Mutating a nanobody against a LytR/AlgR family response regulator

The target is a LytR/AlgR family response regulator transcription factor from Paraclostridium.

Target sequence: MKIAICDDEKIYRDTVKSYIAKFSKSIDTSITIFEYDSGLKLLDDINDKDFDLIILDIVMDDIDGIETAKKIRFLDKEVCIVFLTNYSEYAIKGYGLNVYEYLLKESLNEEKLKKIILEVKKIKKLGL

Starting nanobody, numbered sequentially along the chain: QVQLVESGGGLVQAGDSLRLSCAASGRTSDINIVAWFRQAPGKEREFVAAIFWLTESTYYADSVRGRFTISKDNAKNTVNLRMNSLKSEDTAIYYCAAIRDLPGVNLPRPSSYDYWGQGTQVTVSS

Every structure and binding outcome here is computed, not measured.

The first design makes Leu54→Ile in CDR2, where the leucine rests against the target's Ala21 and Lys22. The mutation leaves the predicted hold on the target far looser, and the starting nanobody remains the baseline. The variant cannot be placed reliably, so there are no new contacts to read. Moving the branch next to the backbone may fit this helical surface less well, at least in this sequence background.

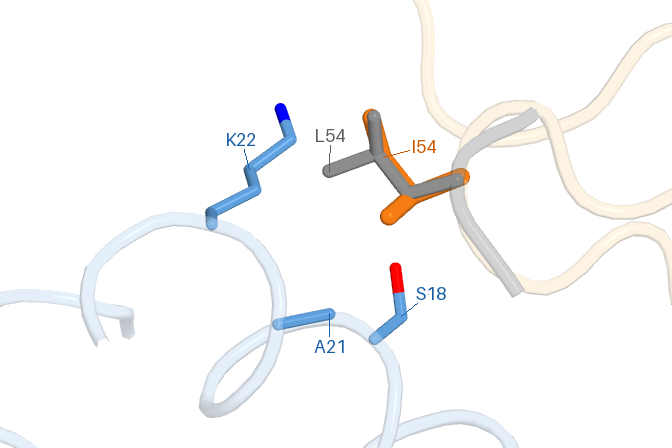
Leu54→Ile beside target Ser18, Ala21 and Lys22, with the old side chain gray, the new one orange and target residues blue. Dashes in these pictures mark polar contacts in a single prediction; only those that persist from model to model count as bonds in the text.

Pro103→Ala changes a CDR3 residue that only grazes the target's Tyr19, Lys105, Glu106 and Leu108. This variant's modelled grip is tighter than before, and it becomes the baseline. The alanine settles against target Glu106. Removing the proline ring probably frees the backbone enough to bring a small side chain up to the surface.

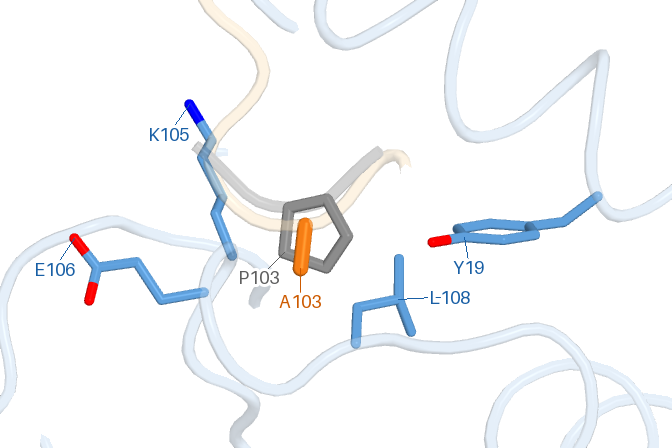
Pro103→Ala with target Tyr19, Lys105, Glu106 and Leu108.

Next, Ser29→Asp in CDR1 comes with Tyr59→His in CDR2. The serine's backbone hydrogen-bonds to target Lys22, while the tyrosine lies across target Lys10, Ile11 and Asp14, hydrogen-bonding to Asp14 and to the backbone of the other two. In the prediction this design behaves as an improved binder, and both mutations are kept. His59 retains the bond to Asp14 and the packing against Lys10 and Ile11, whereas Asp29 only brushes Lys22. Elsewhere, binder Gly104 gains a backbone-to-backbone hydrogen bond with target Lys105, and binder Ser57 loses its bond to Asp14. The smaller ring may let the nanobody seat better, but the two mutations cannot be separated.

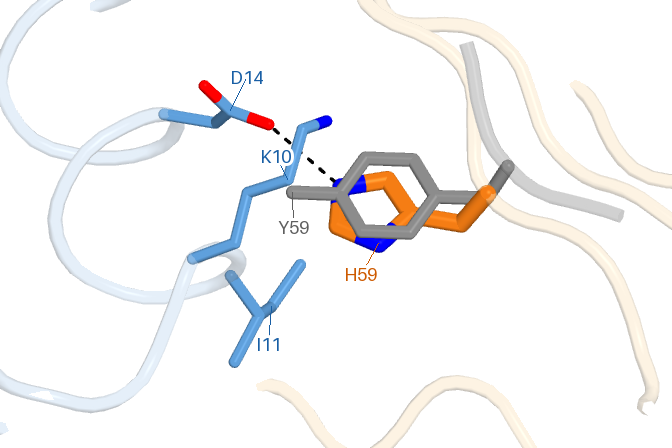
Tyr59→His with target Lys10, Ile11 and Asp14.

Gly104→Arg and Val105→Tyr alter neighbors in CDR3: the glycine makes that new backbone bond, and the valine touches target Ile11. This design is predicted to bind far more weakly than the baseline and is dropped. No dependable arrangement of the complex emerges. Two bulky side chains may crowd the loop, or the loop may need glycine's flexibility.

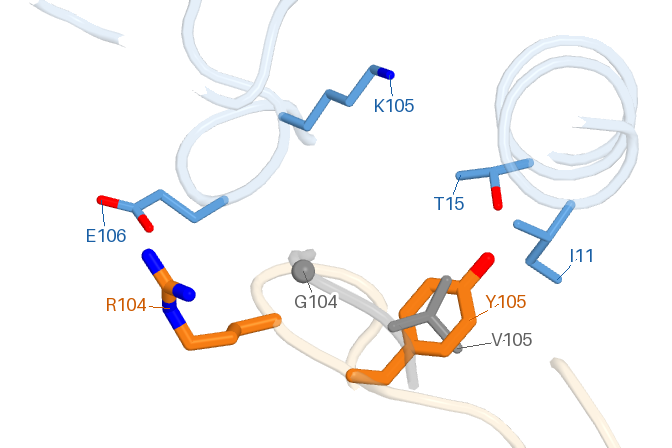
Gly104→Arg and Val105→Tyr laid onto the earlier design's pose, with target Ile11, Thr15, Lys105 and Glu106.

Asn32→Tyr replaces a CDR1 residue that hydrogen-bonds to target Lys22, and Thr55→Asp a CDR2 residue that skims target Lys17, Ser18 and Ala21. The modelled interface is plausibly much less stable, so the baseline stands. The nanobody's position becomes uncertain. A tyrosine may be too long to reproduce the asparagine's bond, and an aspartate may be costly to strip of water, but either mutation could be responsible.

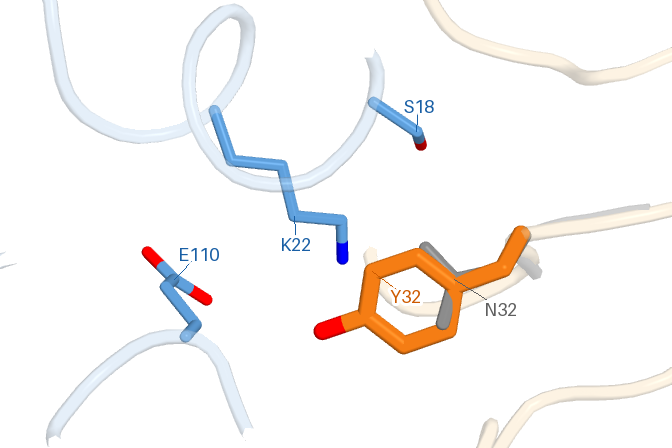
Asn32→Tyr laid onto the earlier design's pose, with target Ser18, Lys22 and Glu110.

Gly104→Tyr and Val105→Ile return to the glycine bonded to target Lys105 and the valine against target Ile11. Together they leave the computed hold looser than the baseline's, and neither is carried forward. Ile105 meets Ile11 as the valine does. Tyr104 leans on target Glu106, but the backbone bond is gone, as is binder Ala103's packing against Glu106, although binder Ser57 regains its bond to target Asp14. The ring seems to displace its neighbor rather than add to the interface.

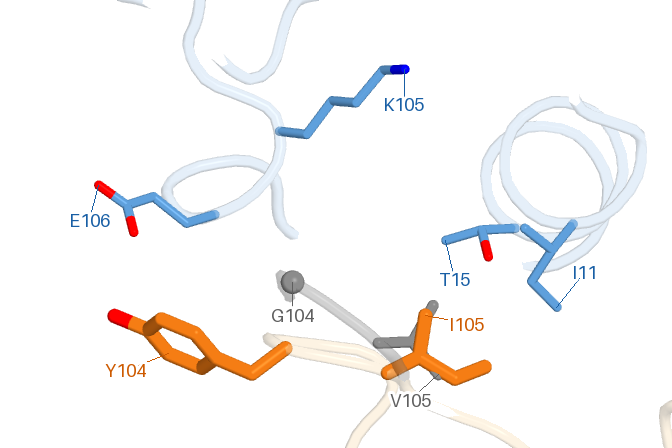
Gly104→Tyr and Val105→Ile with target Ile11, Thr15, Lys105 and Glu106.

Also in CDR3, Leu102→Arg is paired with Leu107→Ile. Leu102 lies against the target's Thr15 and Tyr19, and Leu107 against its Ile11. This variant's predicted grip is far looser than before, and it is set aside. It has no trustworthy bound model. Putting a charge where a leucine covers an aromatic patch is a likely cost, though the altered branching at 107 may contribute.

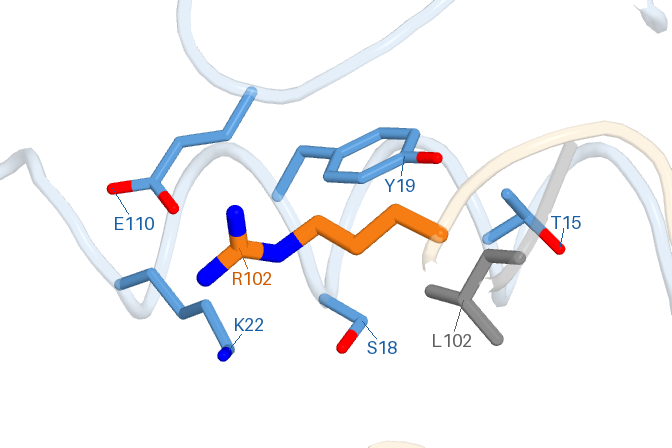
Leu102→Arg laid onto the earlier design's pose, with target Thr15, Ser18, Tyr19, Lys22 and Glu110.

Asp101→Ser and Leu102→Phe change an aspartate in glancing contact with target Tyr19 and the same leucine on Thr15 and Tyr19. The design is modelled as a badly compromised binder and is not kept. Again its placement is unresolved. Since phenylalanine is also hydrophobic, the site may care about leucine's size and shape, although the aspartate could instead be supporting the loop.

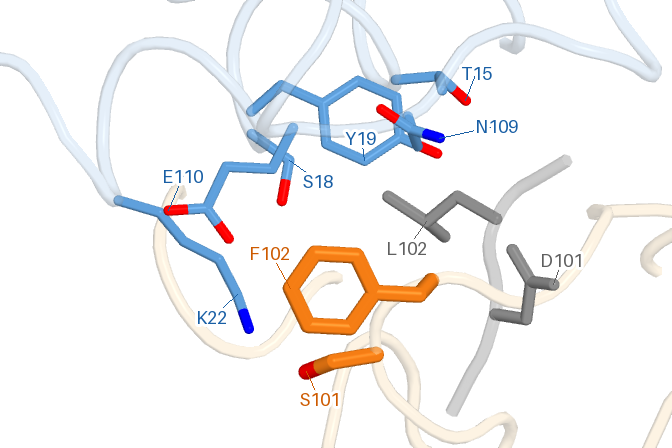
Asp101→Ser and Leu102→Phe laid onto the earlier design's pose, with target Thr15, Ser18, Tyr19, Lys22, Asn109 and Glu110.

Asp30→Glu affects a CDR1 residue with no lasting target contact, and Ser57→Asp a CDR2 residue resting against target Asp14. This design is expected to bind more strongly than the baseline and replaces it. Glu30 still makes no steady contact. Asp57 stays against Asp14, despite their like charges, and forms a salt bridge with target Lys17. That bridge plausibly outweighs the repulsion, though Asp57 is not tested alone. Meanwhile, binder Ala103 loses its packing against target Glu106 and binder Gly104 its bond to target Lys105, so neither contact appears essential.

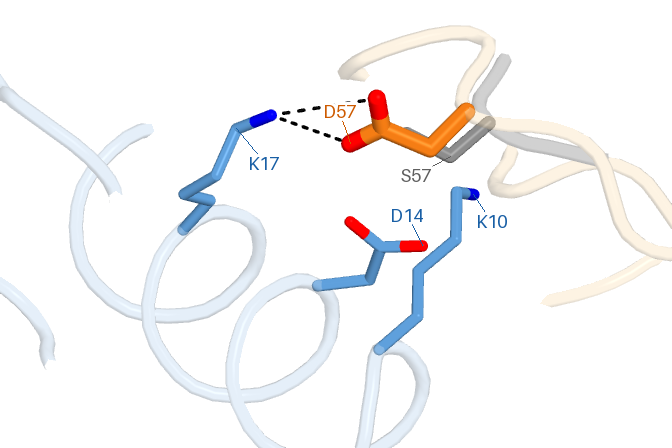
Ser57→Asp with target Lys10, Asp14 and Lys17.

Leu54→Ile and Val105→Ile now appear together, at the leucine on target Ala21 and Lys22 and the valine on target Ile11. The predicted interface is plausibly about as stable as before, and the baseline is unchanged. Ile54 keeps Lys22 but gives up Ala21, and Ile105 stays on Ile11. Isoleucine at 54 is therefore tolerated here, unlike in the starting nanobody. Perhaps the mutations accumulated since then, or Ile105 itself, make up for a less complete fit.

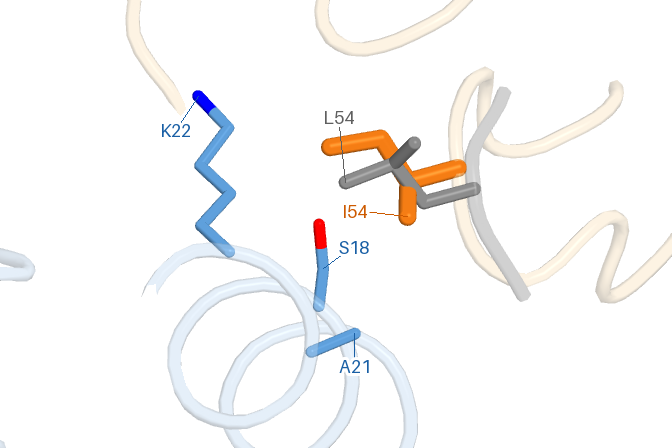
Leu54→Ile with target Ser18, Ala21 and Lys22.

Another design combines Val105→Ile, at the contact with target Ile11, and Pro110→Leu, at a CDR3 position with no steady partner on the target. The pair leaves the predicted hold tighter, and both mutations join the baseline. Ile105 now reaches target Tyr12 as well as Ile11, while Leu110 remains without a stable contact. The added hydrophobic packing may explain the gain. Because Ile105 does not pack against Tyr12 in the earlier designs, replacing the proline may help by letting the loop shift.

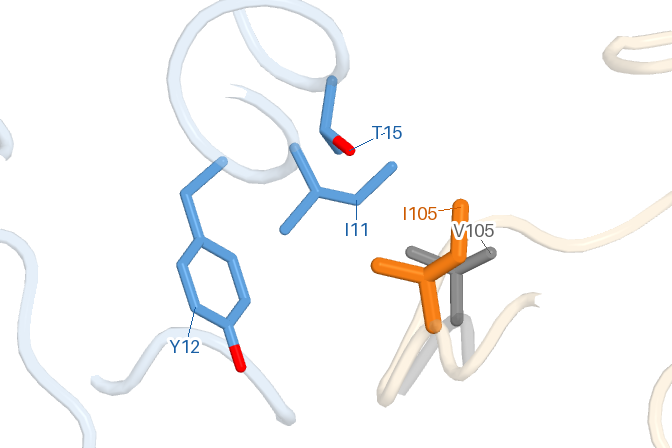
Val105→Ile with target Ile11, Tyr12 and Thr15.

Ala103→Ile and Gly104→Leu enlarge two small CDR3 residues. At this point the alanine lightly touches target Tyr19, Glu106 and Leu108, and the glycine just reaches Glu106. The variant's computed grip is looser than before, so both mutations are discarded. Leu104 presses against Glu106, while Ile103 only grazes Tyr19 and Glu106. Hydrophobic bulk beside a charged side chain probably gains little and may constrain the loop.

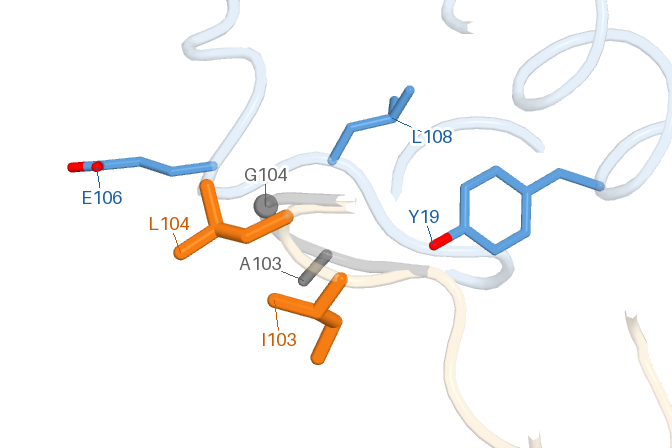
Ala103→Ile and Gly104→Leu with target Tyr19, Glu106 and Leu108.

Ile31→Ser trims a CDR1 residue that brushes target Lys22, and Thr58→Ser a CDR2 residue whose backbone hydrogen-bonds to target Lys10. In the prediction this design behaves as a compromised binder, and the baseline stays. Ser58 keeps the backbone bond, and Ser31 has no persistent contact. So small a change in contacts hardly explains the result; the lost carbons may help shape the nanobody's own loops.

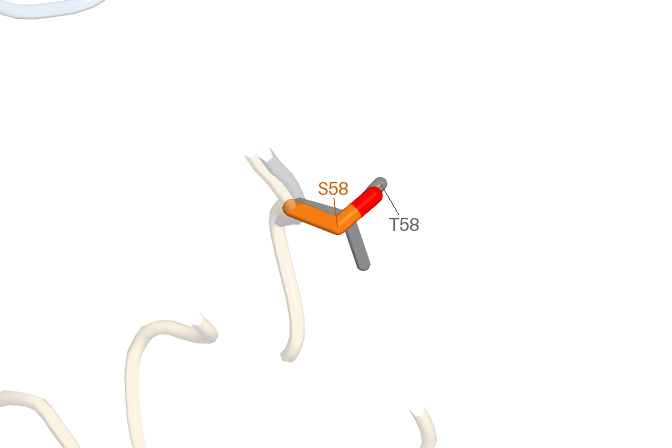
Thr58→Ser, with no target residue close enough to be drawn.

His59→Gln is made alone, at the ring that sits against target Lys10 and Ile11 and hydrogen-bonds to Asp14. This design is predicted to bind far more weakly than the baseline and is not retained. Glutamine preserves the bond to Asp14 and the contact with Ile11 but loses the packing against Lys10. The hydrogen bond thus seems insufficient by itself. Tyrosine and histidine both supply a flat, rigid surface for the lysine, which a flexible amide probably cannot match.

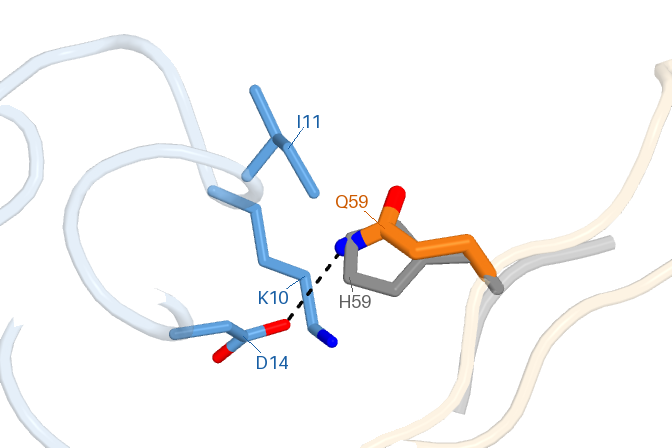
His59→Gln with target Lys10, Ile11 and Asp14.

Phe52→Trp and Thr58→Gln both fall in CDR2. The phenylalanine nestles among target Ile11, Asp14, Thr15 and Ser18, and the threonine makes the backbone bond to target Lys10. The modelled interface is plausibly far less stable, and neither mutation is kept. The variant finds no well-defined position on the target. An indole may be too large for so enclosed a site, though the glutamine may share the cost.

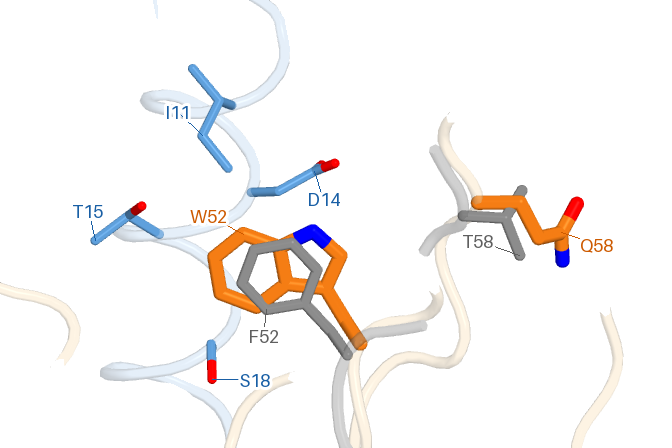
Phe52→Trp and Thr58→Gln laid onto the earlier design's pose, with target Ile11, Asp14, Thr15 and Ser18.

The best design overall carries Ser29→Asp, Asp30→Glu, Ser57→Asp, Tyr59→His, Pro103→Ala, Val105→Ile and Pro110→Leu. It is predicted to bind far better than the starting nanobody, and its interface is modelled with confidence.

Its sequence: QVQLVESGGGLVQAGDSLRLSCAASGRTDEINIVAWFRQAPGKEREFVAAIFWLTEDTHYADSVRGRFTISKDNAKNTVNLRMNSLKSEDTAIYYCAAIRDLAGINLPRLSSYDYWGQGTQVTVSS

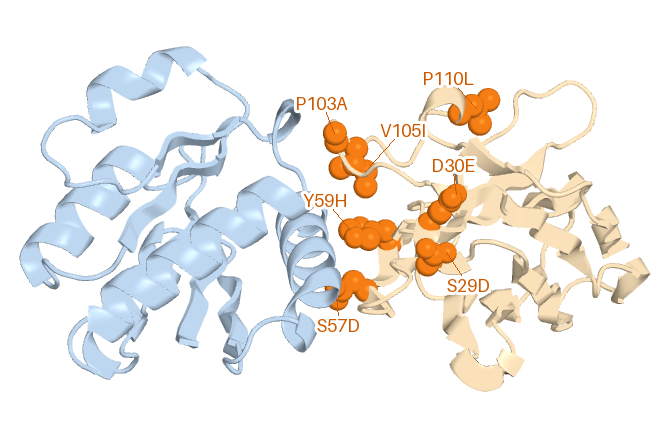
The whole final complex, with the target pale blue, the binder pale orange and the side chains that differ from the start as orange spheres.

The predictions favor a binder that covers the target's helical face from Lys10 to Lys22 with closely fitted hydrophobic side chains. On the nanobody, that means phenylalanine at 52 in the middle of the face, leucine at 102 on target Thr15 and Tyr19, and leucine at 54 on target Ala21 and Lys22. The aliphatic Ile105 and Leu107 gather around target Ile11, with Ile105 extending to Tyr12.

Around this core they favor well-placed polar groups. Binder position 59 suits a ring such as histidine that both lies against target Lys10 and hydrogen-bonds to Asp14, and position 57 suits an aspartate that reaches target Lys17. Binder Asn32 and the backbone of Thr58 provide hydrogen bonds to target Lys22 and Lys10, respectively. Near target Glu106 the preference is for small residues, alanine at binder position 103 and glycine at 104.

The predictions argue most directly against glutamine at 59, and against isoleucine at 54 in the starting background. They also disfavor designs with larger side chains at 32, 52, 103 or 104, arginine or phenylalanine at 102, or serines at 31 and 58, though each of those cautions rests on mutations made in pairs.